Side-chain substitutions in a nanobody against a TfoX domain protein

The target was the TfoX N-terminal domain-containing protein from Limisphaerales.

Target sequence: MADGSFSQFVREQLDGLPGIAFRRMFGGEGLYLGETFFGILHRGRLYFKTDAASRPDYEAAGMGPFQPNARQCLPAYREVPAAVLEDAAQLSTWAMRAAQCHPQSKAKRSARRRPRR

Starting nanobody, numbered sequentially along the chain: QVQLQESGGGLVQPGGSLRLSCAASGTDISENIMGWYRQAPGKERELVASIMSDGDTSYAESVEGRFTISRDNVKNTLYLQMNSLKPEDTAMYYCRDLDYNSWGQGTQVTVSS

The predicted pose of the binder on its target:
């Protein structure tokens, strides 16, 4: 798929979500449901925010973390699998779940080791 | 628990400059997506600037060329340098950690002669 059409494809797939908004971010777009930031369109790929409950579904599909460059990794964000992306109903379900992913007061970050590259 | 504390707001004349700071704890902001938002009276909060871990930045059209977002990873502090300030920039400015959807308390910027 040509890179220039990917953003339009994602917009069409998510058009049915109430409160969906796309705002410029990082040479791509940030995805919001209302005021809640939940996803990233970056360089022809779509990433959703995850938590401990949702991340295994991404891992089972072989999806890795968002790595904007060689030195940095955003492990809370995982690439959306193609099968999910191509099914608008499933994509909307995963998007709504991503919007529910919020840090808790005892989030795992206090016990997390730094990732290695 | 992520905690964000803004400072550096105040009253400034049109054309002036201010630098906002946001001290963060409970997270390493170099690994997170960070942003500055603002809310003017009677309006919705809007994103004015954001920064990713690789240094990529994005700006609202209304502030591009005048505002600069940056961070100091040693101090774990996010900054917003605001130049050529206009009365339209008057707002409460908020620091946000987008990974955790955490907000600071806000700092008031007032541009008036």
């Amino acid at each position: 798929m040509a890179d220039g059409s990917f953003s339009q494809f994602v917009r069409e797939q998510l058009d049915g979500l109430p409160g969906i908004a796309f705002r410029r971010m990082f040479g791509g777009e940030g995805l919001y449901l209302g005021e809640t930031f939940f996803g990233i369109l970056h360089r022809g790929r779509l990433y959703f925010k995850t938590d401990a409950a949702s991340r295994p579904d991404y891992e089972a599909a072989g999806m890795g973390p968002f790595q904007p460059n060689a030195r940095q990794c955003l492990p809370a964000y995982r690439e959306v699998p193609a099968a999910v992306l191509e099914d608008a109903a499933q994509l909307s379900t995963w998007a709504m779940r991503a919007a529910q992913c919020h840090p808790q007061s005892k989030a795992k970050r206090s016990a997390r080791r730094r990732p290695r590259r | 628990q992520v905690q964000l504390q803004e400072s550096g707001g105040g009253l400034v004349q049109p054309g002036g400059s201010l630098r906002l700071s946001c001290a963060a704890s409970g997270t390493d902001i170099s690994e997170n997506i960070m942003g500055w938002y603002r809310q003017a009276p009677g309006k919705e909060r809007e994103l004015v600037a954001s920064i990713m871990s690789d240094g990529d930045t994005s700006y609202a059209e209304s502030v591009e060329g005048r505002f600069t977002i940056s961070r100091d990873n040693v101090k774990n502090t996010l900054y917003l340098q605001m130049n050529s300030l206009k009365p339209e920039d008057t707002a409460m400015y908020y620091c946000r950690d987008l990974d955790y959807n955490s907000w600071g308390q806000g700092t008031q910027v007032t541009v008036s002669s």

All structures and binding effects here were model predictions, and experiments might show otherwise.

Following p.Ile33Tyr/p.Asn101Phe, the binder was predicted to bind less tightly than the starting design, the first incumbent. Ile33 in CDR1 had packed against target Phe26, Phe37, Leu74 and Tyr77, while Asn101 in CDR3 had only grazed Thr36, Phe37 and Lys49. The mutant could not be placed reliably. Tyrosine may have crowded the hydrophobic cluster, although either mutation could have been responsible.

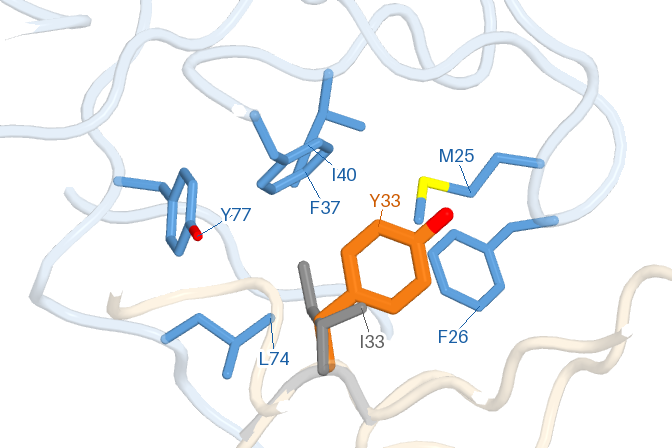
The p.Ile33Tyr mutation overlaid on the earlier pose, with the old side chain gray, the new one orange and target residues, including Phe26, Phe37 and Tyr77, blue. Dashes in these pictures mark polar contacts in a single prediction; the text follows the consensus of the predictions, so the two can differ.

Given p.Leu98Phe, the binder was expected to bind worse. Leu98 in CDR3 had rested against target Phe37, with its backbone hydrogen-bonded to Lys49 and Tyr77. The mutant's pose was uncertain. Phenylalanine kept the hydrophobic character, so its larger, rigid ring may have fitted poorly in this version of the interface.

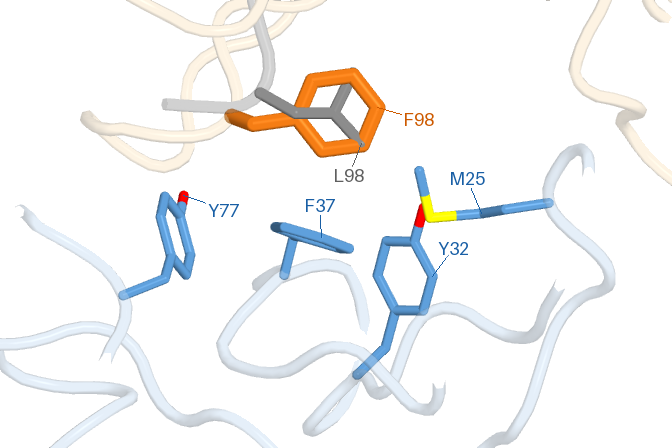
The p.Leu98Phe mutation beside target Met25, Tyr32, Phe37 and Tyr77.

By the model's reckoning, p.Ser50Phe/p.Ser53Arg was a weaker binder than the incumbent. In CDR2, Ser50 had lain against target Phe26 and Ser53 had hydrogen-bonded to Gln72. No dependable complex emerged. Both mutations put large side chains where small ones had made contact, so crowding was plausible at either site.

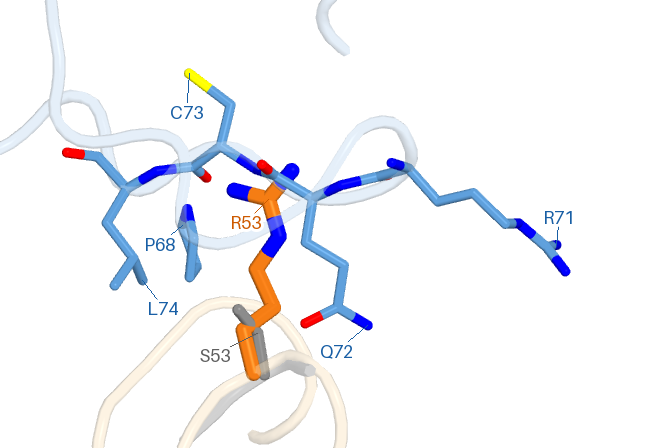
The p.Ser53Arg mutation overlaid on the earlier pose, near target Pro68, Arg71 and Gln72.

In mutant p.Ile33Tyr/p.Tyr100Ile, predicted binding was diminished. Besides altering the hydrophobic contact at binder position 33, it removed the CDR3 ring that had packed on target Pro103 and Arg109. Its placement was unresolved. Two losses now shared Tyr33, which cast suspicion on that residue without isolating it.

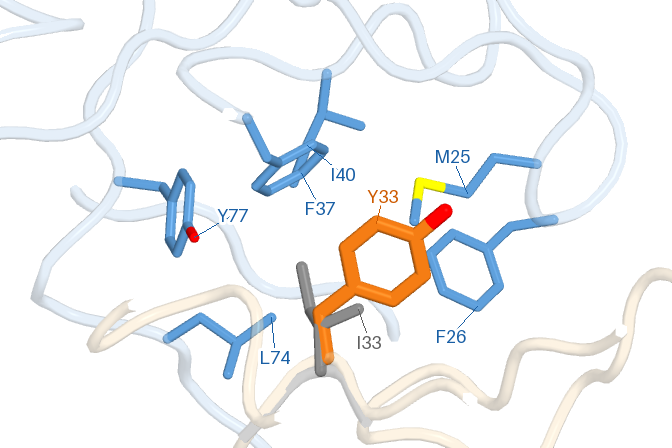
The p.Ile33Tyr mutation overlaid on the earlier pose, among target Phe26, Phe37, Leu74 and Tyr77.

Following p.Asn32Phe, the binder was predicted to bind about as tightly as the incumbent, which was retained. Asn32 in CDR1 had made no steady contact, and phenylalanine merely brushed target Gln104. A hydrophobic ring helps chiefly when it is buried, and this one apparently found little to cover.

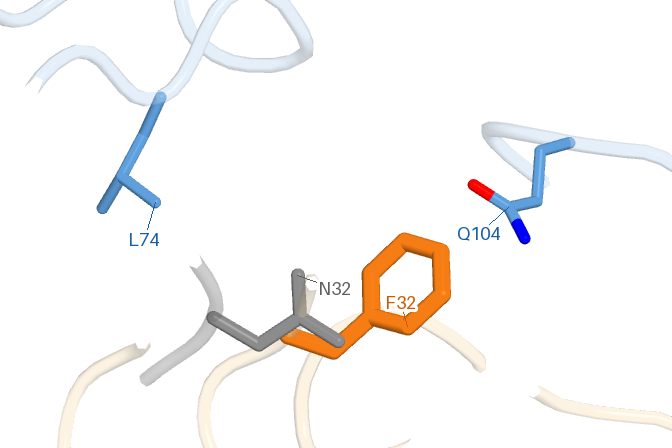
The p.Asn32Phe mutation near target Leu74 and Gln104.

With p.Gly26Glu/p.Asp99Ile, the binder was expected to bind worse. Gly26 in CDR1 had no regular partner, whereas Asp99 in CDR3 had both packed against and hydrogen-bonded to target Tyr77. The mutant had no reliable pose. An isoleucine side chain cannot accept a hydrogen bond, which offered one explanation, though replacing the flexible glycine might also have strained CDR1.

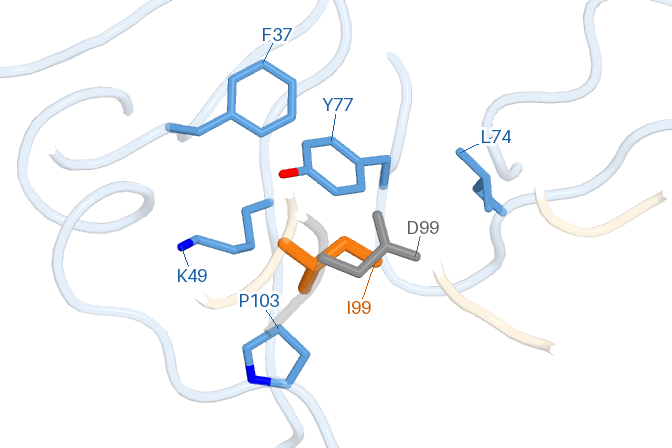
The p.Asp99Ile mutation near target Lys49, Tyr77 and Pro103.

The model rated p.Thr27Arg/p.Ser53Glu a weaker binder than the incumbent. Thr27 in CDR1 had made only glancing contact with target Arg109, and Ser53 had bonded to Gln72. The new arrangement remained uncertain. Arginine may have been repelled by Arg109, or glutamate may have been too long to reproduce the serine's bond.

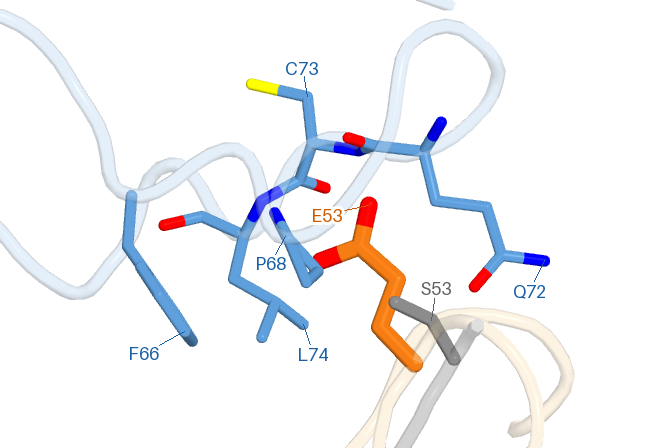
The p.Ser53Glu mutation overlaid on the earlier pose, near target Pro68, Gln72 and Leu74.

For mutant p.Ser53Trp/p.Asp99Trp, computed binding was diminished. Two small polar residues, hydrogen-bonded to target Gln72 and Tyr77 respectively, had given way to the bulkiest side chain, and no trustworthy pose resulted. Lost bonds and steric clashes were both plausible, but the two positions could not be judged separately.

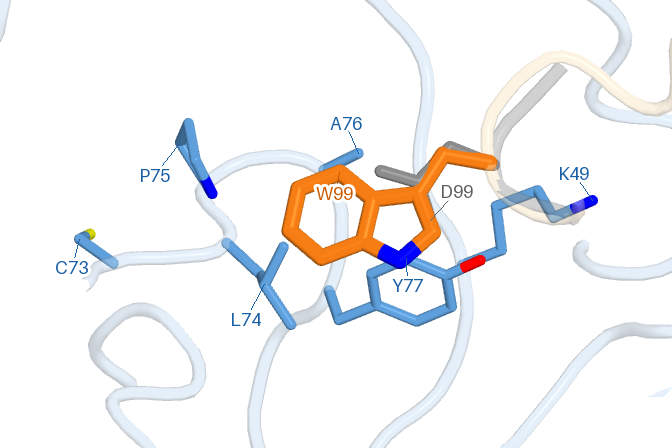
The p.Asp99Trp mutation overlaid on the earlier pose, near target Lys49, Leu74 and Tyr77.

Following p.Tyr100Met, the binder was predicted to bind more tightly, and this mutant became the incumbent. Tyr100 had packed on target Pro103 and Arg109; methionine kept Pro103 and exchanged Arg109 for His102. Its flexible, unbranched side chain probably followed this target loop more closely than a rigid ring could.

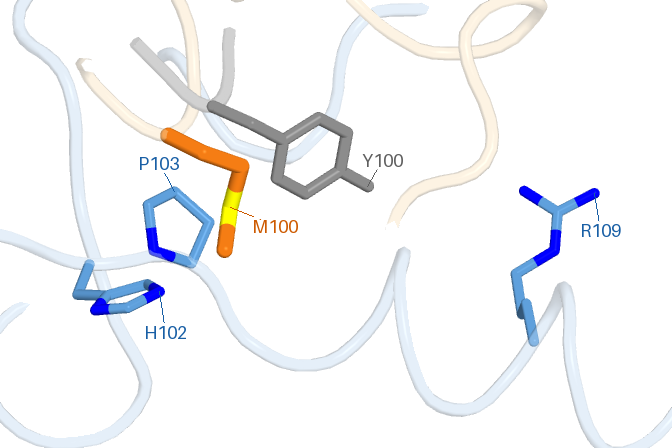
The p.Tyr100Met mutation beside target His102, Pro103 and Arg109.

Given p.Ile51Leu, the binder was expected to bind much as before, and the incumbent stayed. Both isomers at this CDR2 position only skimmed target Phe26. Moving a methyl branch so marginal to the interface seemed to matter little.

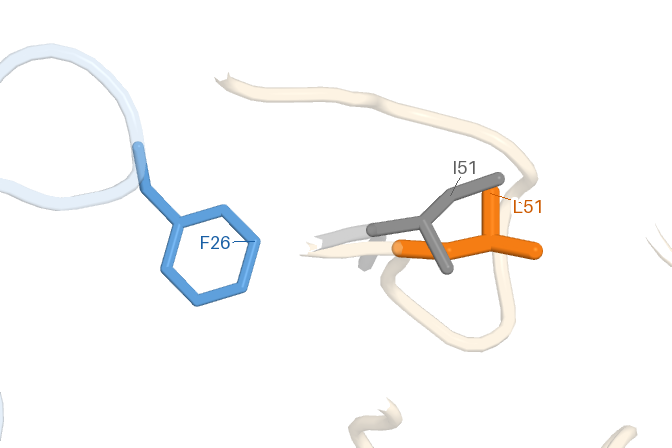
The p.Ile51Leu mutation near target Phe26.

By the model's reckoning, p.Leu98Phe/p.Asp99Asn was a far weaker binder than the incumbent. Leu98 had packed on target Phe37, Asp99 had bonded to Tyr77, and both backbones had bonded to Lys49. The mutant could not be positioned with confidence. Phe98 had already been unfavorable alone in the starting design, and asparagine, though similar to aspartate in shape, removed a negative charge near Lys49. Both may have contributed.

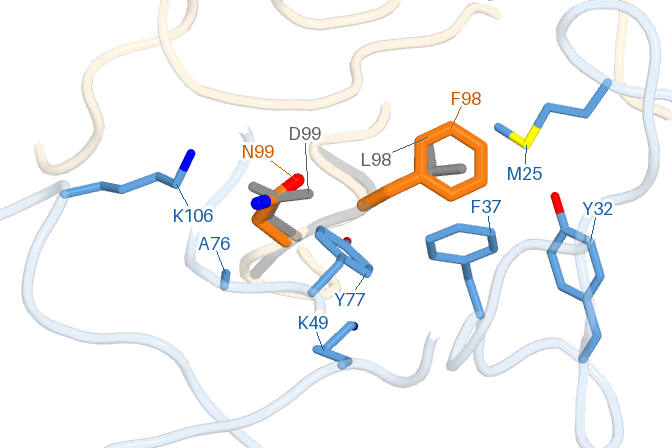
The p.Leu98Phe/p.Asp99Asn mutations overlaid on the earlier pose, near target Phe37, Lys49 and Tyr77.

In mutant p.Asn32Ser/p.Ile33Val, predicted binding was greatly diminished, and the pose was unreliable. Binder Asn32 had lacked a steady partner, whereas Ile33 had contacted target Phe26, Phe37, Leu74 and Tyr77. Valine, one carbon smaller, may have left that cluster underfilled. It was the likelier cause, although it was not tested alone.

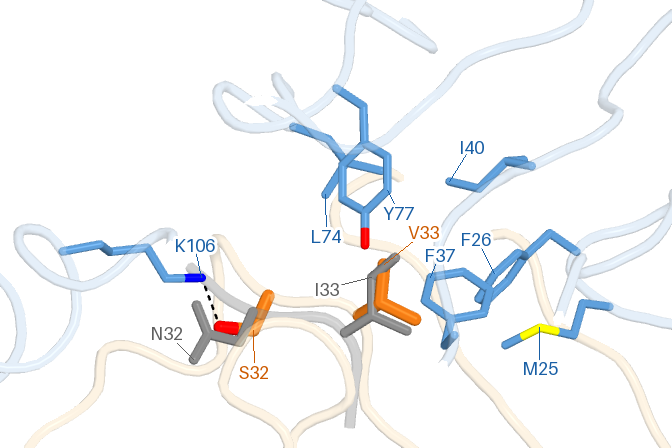
The p.Asn32Ser/p.Ile33Val mutations near target Phe26, Phe37, Leu74 and Tyr77.

Following p.Asp99Ser, the binder was predicted to bind far less tightly, with no convincing pose. This single mutation showed that binder Asp99 mattered in its own right. Serine is polar but shorter and uncharged, so it probably could not preserve the hydrogen bond and packing with target Tyr77, or any attraction to Lys49.

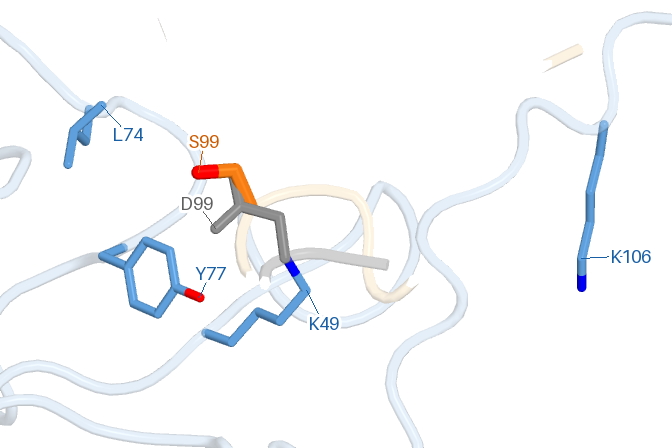
The p.Asp99Ser mutation near target Lys49, Tyr77 and Lys106.

With p.Asn32Ser/p.Ser58Glu, the binder was expected to bind far better, and both mutations passed into the new incumbent. Ser32 formed a hydrogen bond to target Gln104, as did the unchanged binder Thr27. In CDR2, Ser58 had packed only on target Met25; Glu58 packed on both Met25 and Phe26 and hydrogen-bonded to the Phe26 backbone. Its length presumably brought the carboxylate within reach of the main chain. The gain could not be divided between the mutations, but Ser32's presence strengthened the case against Val33 in the earlier loss.

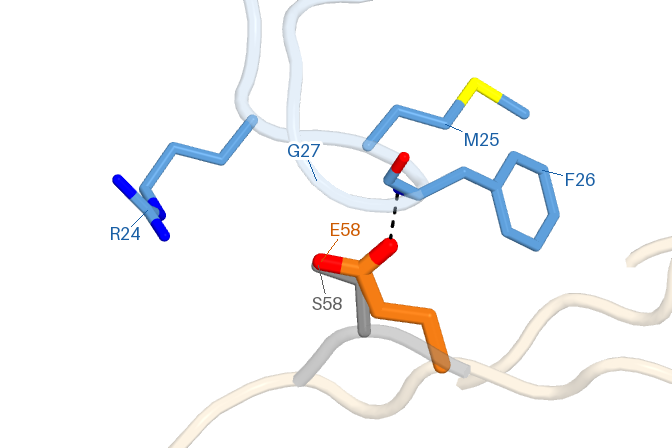
The p.Ser58Glu mutation beside target Arg24, Met25, Phe26 and Gly27.

The model judged p.Met52Leu/p.Leu98Phe a stronger binder than the incumbent, which it replaced. Leu52 in CDR2 kept the methionine's packing on target Phe26 and Pro68 but lost Leu74. Phe98 retained Phe37 and the backbone bond to Lys49, and additionally reached Met25 and Tyr32. In the binder's framework, Tyr37 lost its hydrogen bond to target Tyr32, and Arg45 its salt bridge with Glu35. Broader hydrophobic packing may have outweighed these losses. Since Phe98 alone had been unfavorable in the starting design, its value apparently depended on Leu52 or the mutations retained meanwhile; the contacts did not reveal which.

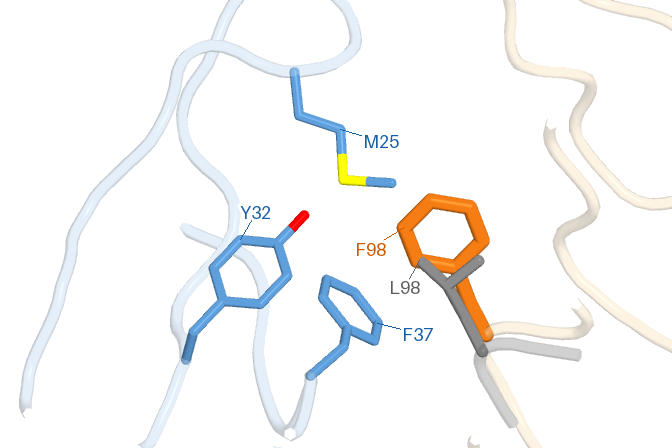
The p.Leu98Phe mutation beside target Met25, Tyr32 and Phe37.

For mutant p.Met34Thr/p.Asp99Leu, computed binding was greatly diminished, and no secure pose was found. Met34 in CDR1 had made no lasting target contact, while Asp99 had bonded to target Lys49 and Tyr77 and packed on Tyr77 and Pro103. Leucine lacked the carboxylate, as had every other replacement there, although Thr34 might also have disturbed the nanobody's fold.

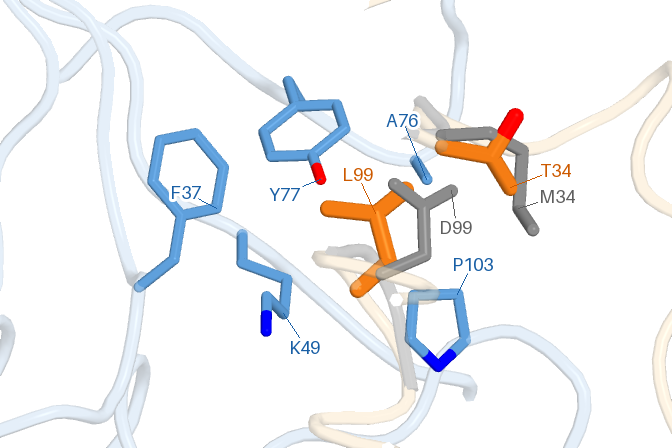
The p.Met34Thr/p.Asp99Leu mutations overlaid on the earlier pose, near target Lys49, Tyr77 and Pro103.

The best design overall was p.Asn32Ser/p.Met52Leu/p.Ser58Glu/p.Leu98Phe/p.Tyr100Met. It had a confidently modelled interface and was predicted to bind far better than the starting nanobody.

Final sequence: QVQLQESGGGLVQPGGSLRLSCAASGTDISESIMGWYRQAPGKERELVASILSDGDTEYAESVEGRFTISRDNVKNTLYLQMNSLKPEDTAMYYCRDFDMNSWGQGTQVTVSS

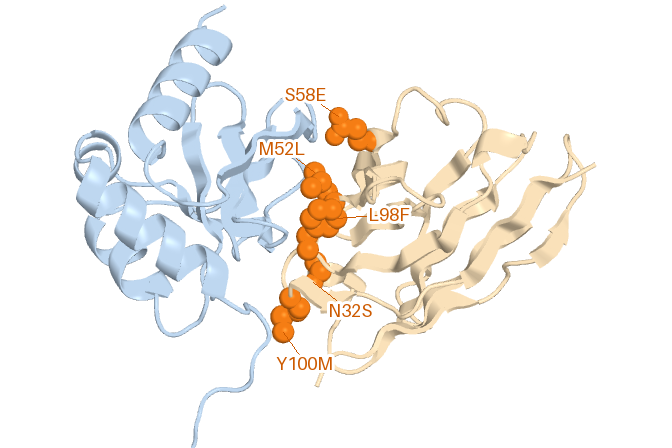
The whole final complex, with the target pale blue, the binder pale orange and the side chains that differed from the start as orange spheres.

For this target, the predictions favored closely fitted hydrophobic side chains at the center. Binder Ile33 met target Phe26, Phe37, Leu74 and Tyr77, Leu52 met Phe26 and Pro68, and Phe98 covered Met25, Tyr32 and Phe37, though it was favored only alongside the other retained mutations. Flexible Met100 suited the loop around target His102.

The predictions also favored polar groups with definite partners: binder Asp99 for target Tyr77 and Lys49, long Glu58 for the Phe26 backbone, and small Thr27 and Ser32 for Gln104. Binder Asp56, Arg96 and Asn101 added hydrogen bonds to target Asn69, the Glu35 backbone and Thr36, respectively.

The clearest change to avoid was replacing binder Asp99, since every mutant that did so had weaker predicted binding. Resizing Ile33 and enlarging Ser50 or Ser53 were also disfavored, although that evidence came only from paired mutations.